The binder, a nanobody, covered the exposed face of a β-sheet and its adjoining loops on a thioesterase domain-containing protein from Actinomycetes. This surface mixes small patches of nonpolar side chains with many charged ones. All structures and effects on binding described here were predictions from computer models of the interface, not measurements.

Target sequence: MTDAPTTGSDAMRMFFPGSPLIGTLGVEIIDLGEGSARLRMPFVDANTTIGPMVHGGAIAACIDLGIMAAAWAGESPVPEQLRGVTVSMSVNFIAPAMNDDIEIIGTRLRRGRKLSHCSVEIRTRSDDQLVATGSGVYQVG

Starting nanobody: DVQLVESGGGLVQPGGSLRLSCAASESKVSDYTMAWYRQGPGEQRELVAVILLDGEIGYADSVKGRFTISRDNAKNMVYLLMSNLRPEDTAVYYCNRVAFSPWGQGTQVTVSS

A model of the two together, with the target as the first chain:
């Protein structure tokens, strides 16, 4: 009998909470589907620039996490080594997020042998306004 | 409740086609990444097809080449054209914004063996 995860979503749920940076940002998993993910970063002073504006660097980190979560969600079979890396990432900042939690919505568009191509939307929690979009390539395994 | 209503399901023979429709009443489908999901008996809900804000499209490997997602912003509709249907496509199909709740009632597709 093995305790190892059998799907990428299970793997993500197992390892996501153990990441120190994710813990520092406070990002939580809200939902994981096959090739889709919704995460949330709370508004806290540590994630701001000046005043109540969420830092652009924190938003970029959210894009990276959305890419990772979407790439892992629904991965089957799970690779023997539970490893992954963001290969490339782009971020388009659209509007500021002011004094609001951040919703991170990731989608896996394509899956090659090891590479997943993902898109991410960043929105405010309170009124669902688009803050940023991103895309990237993530290697599973 | 989110007001996304799925329709167009039914009983079809293997190799047949169906077009599923998703009507939105409270939100513009153009404002969100929209998706079709399906859930077979005893299975987890899975993403079948997605259309991004900019119109880029993705498909699950199991349906690629057989299913087509589209969006009509003027009619506020999302569609799933399913062709060359197989018994394993039997499921309740749901339309939703990616990774969001709650879900509509869905529309049943049954492909007879």
């Amino acid at each position: 009998m093995t305790d190892a995860p059998t799907t990428g979503s299970d793997a993500m749920r197992m390892f996501f909470p153990g990441s120190p940076l994710i813990g520092t940002l406070g990002v939580e998993i809200i939902d994981l589907g096959e090739g889709s993910a919704r995460l949330r970063m709370p508004f806290v002073d540590a994630n701001t620039t000046i005043g109540p504006m969420v830092h652009g660097g924190a938003i970029a980190a959210c894009i990276d996490l959305g890419i990772m979560a979407a790439a892992w969600a629904g991965e089957s079979p799970v690779p023997e080594q539970l490893r992954g890396v963001t290969v490339s990432m782009s971020v388009n900042f659209i509007a500021p997020a002011m004094n609001d939690d951040i919703e991170i919505i990731g989608t896996r568009l394509r899956r090659g042998r090891k590479l997943s191509h993902c898109s991410v939307e960043i929105r405010t929690r309170s009124d669902d306004q688009l803050v940023a979009t991103g895309s990237g390539v993530y290697q599973v395994g | 409740d989110v007001q996304l209503v799925e329709s167009g399901g039914g009983l079809v023979q293997p190799g047949g086609s169906l077009r599923l429709s998703c009507a939105a009443s409270e939100s513009k489908v153009s404002d969100y990444t929209m998706a079709w999901y399906r859930q077979g008996p005893g299975e987890q809900r899975e993403l079948v097809a997605v259309i991004l804000l900019d119109g880029e499209i993705g498909y699950a490997d199991s349906v690629k080449g057989r299913f087509t997602i589209s969006r009509d912003n003027a009619k506020n509709m999302v569609y799933l054209l399913m062709s060359n249907l197989r018994p394993e496509d039997t499921a309740v199909y749901y339309c939703n914004r990616v990774a969001f709740s709650p879900w509509g009632q869905g529309t049943q597709v049954t492909v007879s063996s």

Residues are numbered sequentially along each chain, not by an antibody scheme. In the starting model, the binder's CDR1 lay against target E121, R123 and D128, its CDR2 crossed T107, L109, R110, S119 and E121, and its CDR3 reached A37, R38, I105 and D128. Each mutant was built on the reference, meaning the best design up to that point, and compared with it.

The first mutant, A99→Y in CDR3, was predicted to impair binding severely. The alanine had rested against target A37 and R38, whereas with tyrosine the binder could not be placed with confidence. A bulky, rigid ring may have been hard to accommodate against that strand, though there were no reliable new contacts to confirm this. The starting design remained the reference.

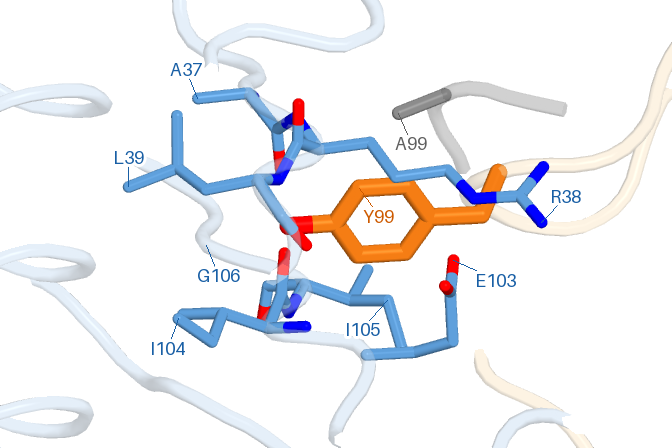
A99→Y overlaid on the reference pose near target A37, R38 and I105, with the old side chain gray, the new one orange and target residues blue. Throughout, dashed lines are the polar contacts of just the one model drawn; the text counts only contacts that most of the models share.

With T33→K in CDR1 and V50→S in CDR2 together, predicted affinity fell steeply. Binder T33 had hydrogen-bonded to target E121, and V50 had packed against target T107. Lysine might seem a natural partner for a glutamate, but it is much longer than threonine, and serine gives up valine's nonpolar surface. The model found no dependable binding position, and the loss could not be assigned to either replacement. Both were dropped.

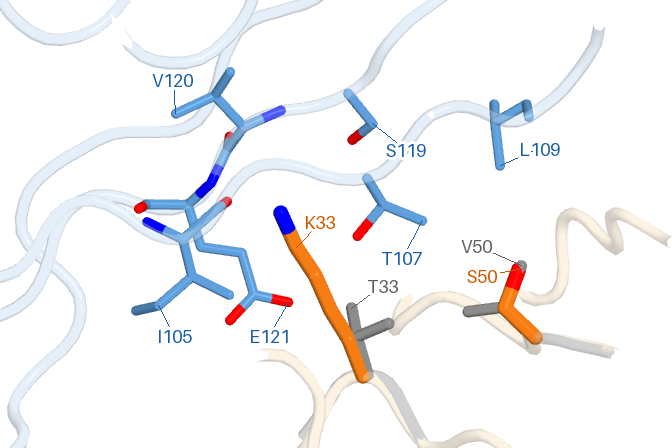
T33→K and V50→S overlaid on the reference pose, with target T107, L109, S119 and E121.

R97→Y, in CDR3, also brought a large fall in predicted affinity. The arginine had formed a salt bridge with target D128 while sitting close to the like-charged R123. Tyrosine would remove both the repulsion and the attraction, and it left the binder's placement uncertain. The salt bridge was plausibly worth more than the repulsion cost, and R97 stayed.

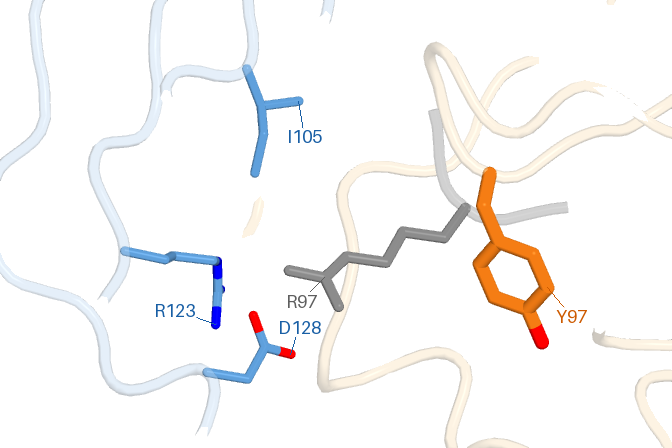
R97→Y beside target I105, R123 and D128.

The paired CDR2 replacements L53→M and I57→T were predicted to improve binding. Leucine 53 had packed against target E121, and methionine kept that contact while also reaching L130. Its longer, unbranched chain seems suited to lying along the glutamate and meeting a nonpolar residue beyond. Position 57 had no consistent contact with the target before or after, and binder A99 lost its packing against R38. The methionine offered the more visible explanation, but neither replacement was tested alone. This double mutant became the reference.

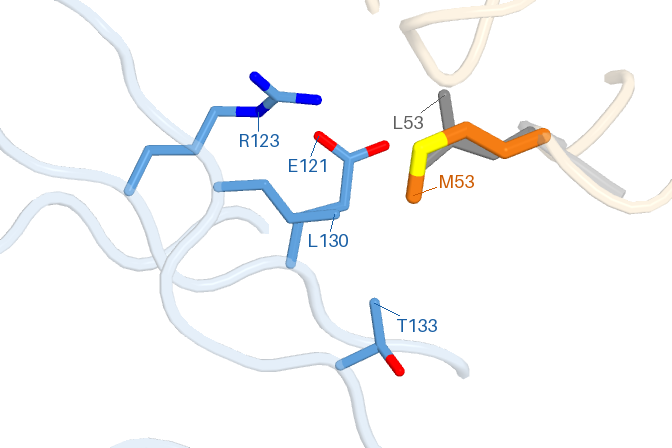
L53→M among target E121, R123, L130 and T133.

On this background, A99→K in CDR3 was predicted to weaken binding greatly. The alanine now only grazed target D31, S36, A37 and R38. Although D31 offered lysine a possible charge partner, no trustworthy arrangement of the complex emerged, so the contacts could not explain the loss. The reference was unchanged.

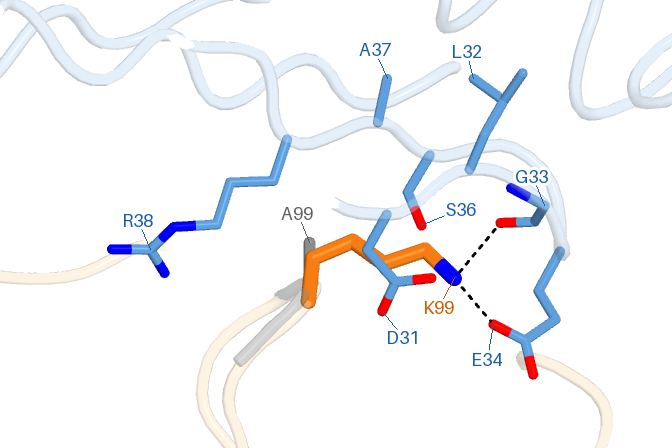
A99→K beside the target stretch from D31 to R38.

Predicted affinity rose with L52→I in CDR2. Both side chains packed against target L109 and S119, so a change of partners did not account for the gain. Isoleucine is as large and nonpolar as leucine but branches nearer the backbone, which may have given a closer fit or steadied the binder's strand. The replacement was carried forward.

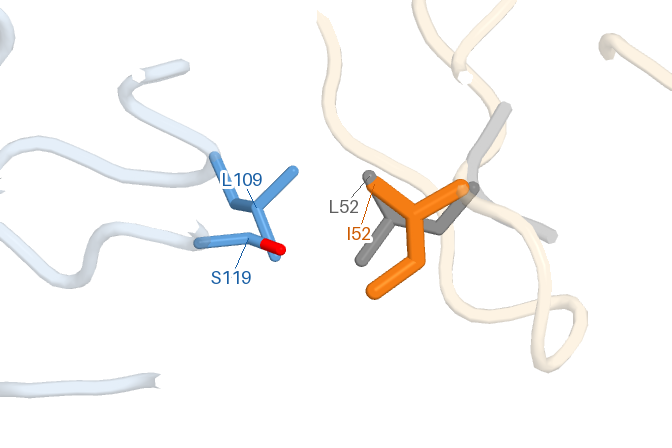
L52→I against target L109 and S119.

T33→N in CDR1 left predicted binding about where it was. Threonine had hydrogen-bonded to target E121 through both backbone and side chain, while asparagine simply packed against it. Elsewhere, binder V98 gained packing on target I105 and T107, and V50 lost its contact with T107. These shifts may have offset the missing hydrogen bonds. The reference kept its threonine.

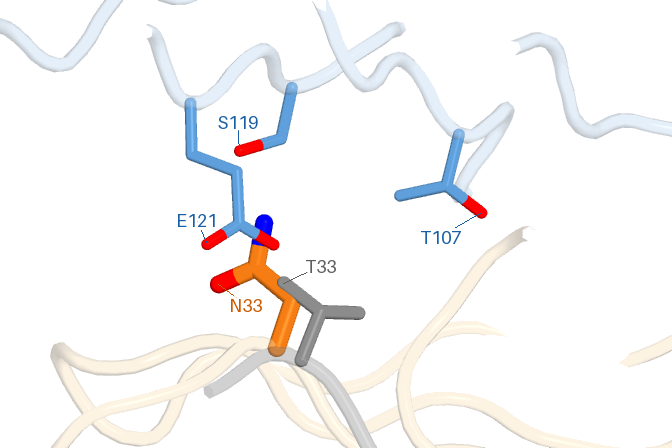
T33→N with target T107, S119 and E121.

F100→V in CDR3 was predicted to impair binding. The phenylalanine ring had lain against target R38 and I105, but valine only brushed R38 and no longer packed on I105. A broad, flat ring can cover an arginine side chain and a neighboring aliphatic residue at once, and valine was probably too short to do so. F100 was retained.

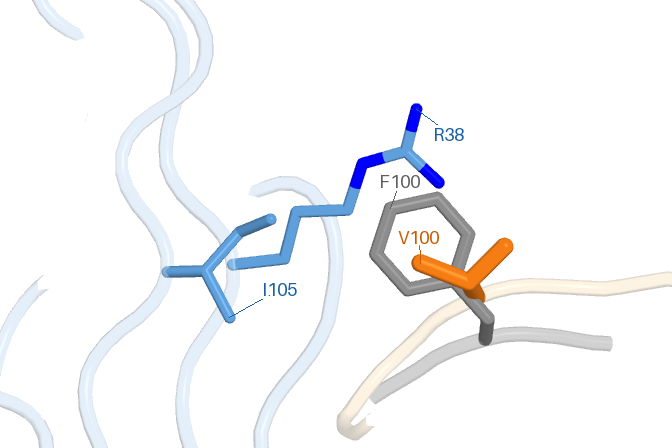
F100→V next to target R38 and I105.

Predicted affinity also fell for T33→G in CDR1. Glycine preserved the backbone hydrogen bond to target E121 but lost the one from the side chain, and new packing of binder V98 on target I105 did not make up the difference. Since asparagine had been tolerated without either bond, the likelier cause was the loss of side-chain bulk against E121, or glycine's added flexibility. The mutant was set aside.

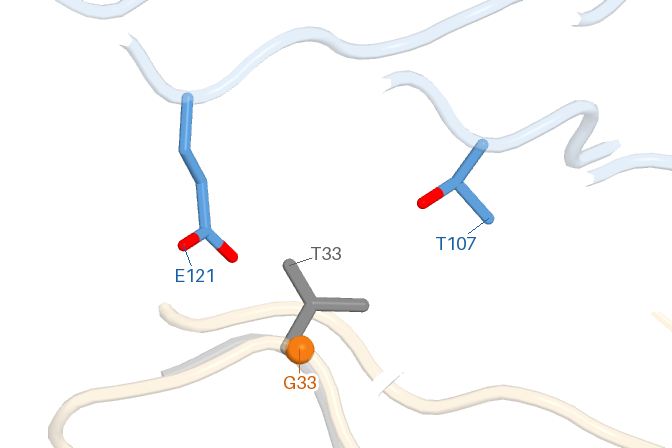
T33→G with target T107 and E121.

V98→T in CDR3 made no appreciable difference to predicted affinity. In the reference, valine made only glancing contact with target S36, I105, G106 and T107. Threonine, similar in shape, packed against T107 and hydrogen-bonded to it. A hydroxyl must give up water to make such a bond, which may be why the extra interaction brought no net benefit. Valine stayed.

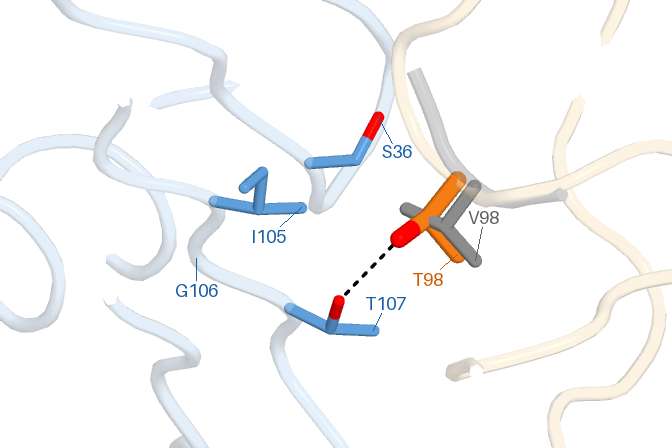
V98→T near target S36, I105, G106 and T107.

Combining T33→P in CDR1 with G58→L in CDR2 was predicted to impair binding heavily. Binder T33 had made its two hydrogen bonds to target E121, and G58 had lightly touched L109. The mutant had no reliably modelled position on the target. Proline has neither a backbone NH nor a hydroxyl to donate, and leucine adds bulk where there had been no side chain, so either could have contributed. Neither was kept.

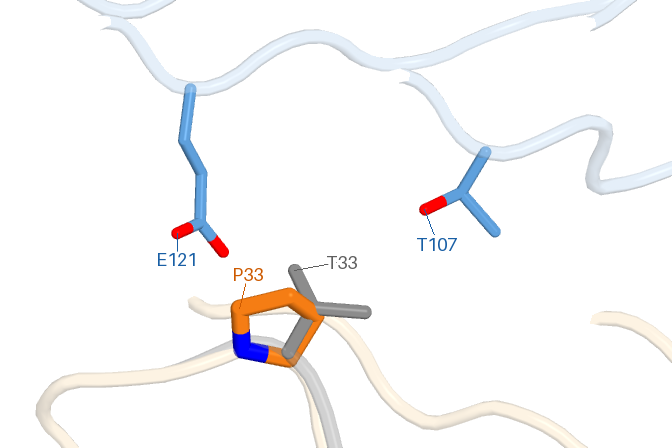
T33→P overlaid on the reference pose, with target T107 and E121.

For the single CDR2 replacement G58→W, predicted affinity dropped sharply. Tryptophan packed against target L109, which glycine had scarcely reached, so the contacts alone looked favorable and did not explain the result. The large ring may have crowded the approach of CDR2 to the target strand, or the backbone may have needed glycine's freedom. Either would also fit the preceding leucine mutant. G58 remained in the reference.

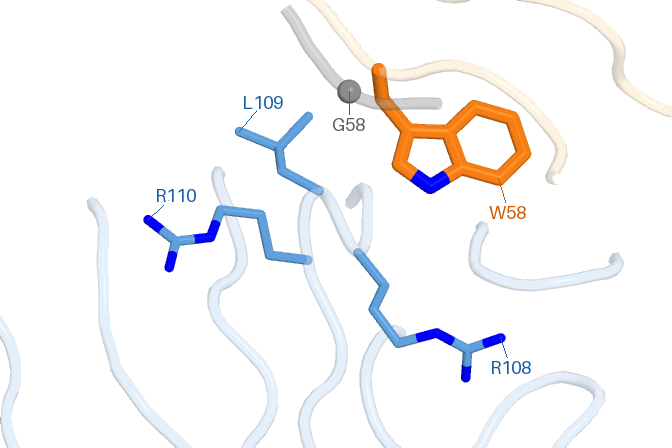
G58→W beside target R108, L109 and R110.

V50→P, at the start of CDR2, was predicted to improve binding. Valine had packed against target T107, whereas proline contacted both T107 and L109, and binder V98 also settled against T107. The compact ring appeared to suit this shallow patch, and its restricted backbone may have helped position the neighboring residues. This mutant became the new reference.

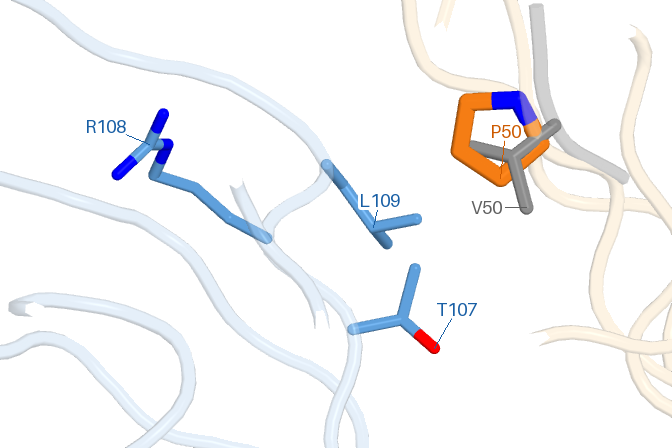
V50→P against target T107, R108 and L109.

A99→K in CDR3 was then tried on the reference containing I52 and P50, and predicted affinity was essentially unchanged. Alanine had packed only against target R38. Lysine lay along target D31, L32, S36, A37 and R38, formed salt bridges with D31 and E34, and hydrogen-bonded to the backbone of G33, while its own backbone bonded to R38. Binder E46 was no longer close to the like-charged E34, but V98 lost its packing on T107. That loss, with the cost of ordering and dehydrating a lysine, may have cancelled the gains. The contrast with the earlier lysine mutant suggested that tolerance here depended on the rest of the binder. A99 was kept.

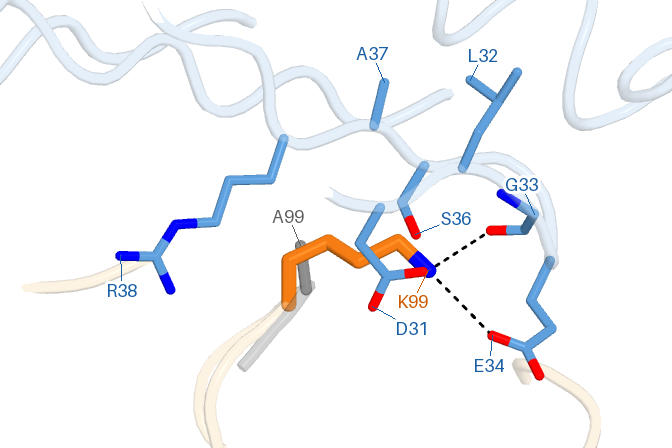
A99→K with target D31, G33, E34 and R38 and their neighbors.

V98→L in CDR3 lowered predicted affinity. Leucine kept valine's contact with target T107 and added S36, but binder T33 lost its packing on T107 and P50 lost its packing on L109. The longer side chain seemed to gain its own contact by displacing its neighbors, a problem the valine-sized threonine had not shown. The replacement was discarded.

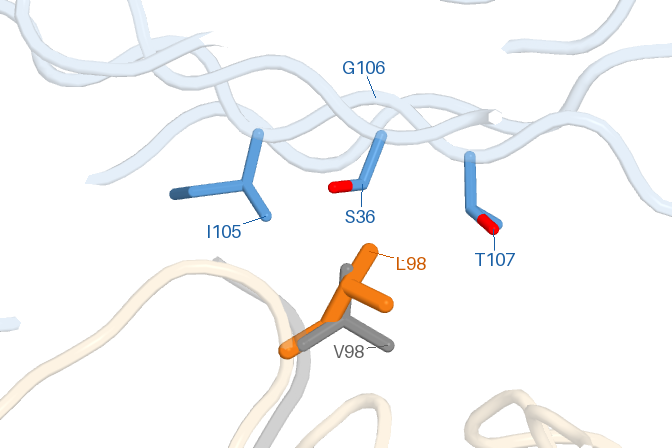
V98→L among target S36, I105, G106 and T107.

With F100→Y in CDR3, binding was predicted to be much the same. Tyrosine packed against target R38 and I105 just as phenylalanine had, and its hydroxyl gained no hydrogen bond. Together with the valine mutant, this suggested that the ring was the useful feature. The reference stood.

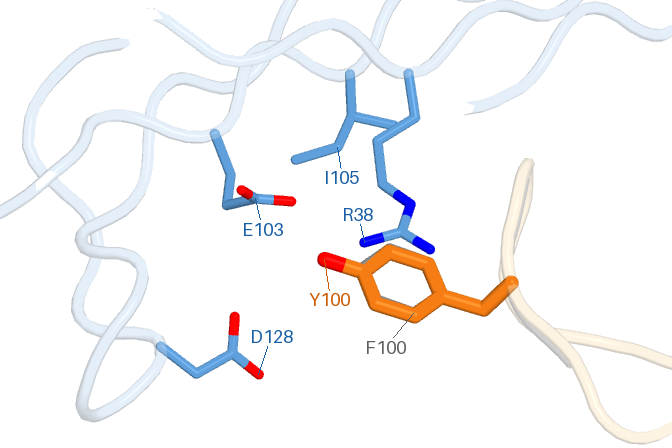
F100→Y with target R38, E103, I105 and D128.

The best design overall was therefore the one carrying V50→P, L52→I, L53→M and I57→T, all in CDR2. Its predicted binding was far better than that of the starting nanobody, although the modelled interface was only moderately confident.

Final nanobody: DVQLVESGGGLVQPGGSLRLSCAASESKVSDYTMAWYRQGPGEQRELVAPIIMDGETGYADSVKGRFTISRDNAKNMVYLLMSNLRPEDTAVYYCNRVAFSPWGQGTQVTVSS

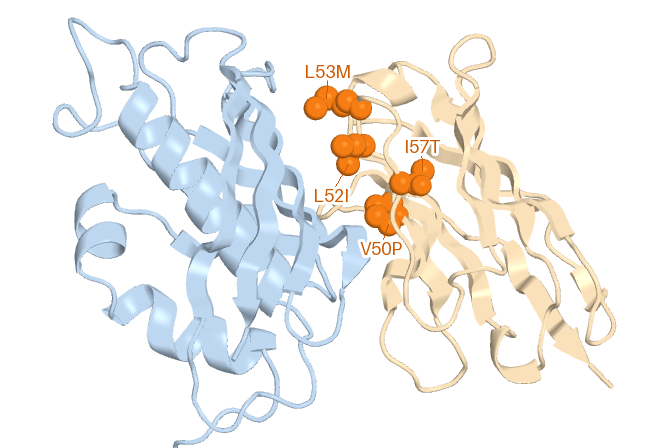
The whole final complex, with the target pale blue, the binder pale orange and the side chains that differ from the start as orange spheres.

For this target, the predictions favored modest nonpolar side chains in CDR2: proline at binder position 50 against target T107 and L109, isoleucine at 52 against S119, and methionine at 53 against E121 and L130, the last tested only alongside T57. Binder E56 paired with target R110 and the backbone of Y59 bonded to that of L109, though neither position was varied. Around this core, the models favored threonine or asparagine at binder 33 facing E121, arginine at 97 for the salt bridge to D128, a valine-sized residue at 98 by T107, and an aromatic ring at 100 across R38 and I105. Alanine was the dependable choice at 99, where lysine was at best neutral.

The predictions argued against bulk in place of binder G58, leucine at 98, tyrosine at 97 or 99, and shrinking position 33 to glycine or 100 to valine. Extra hydrogen bonds and salt bridges did not by themselves raise predicted affinity. What the models favored was close packing on the sheet that left neighboring contacts in place.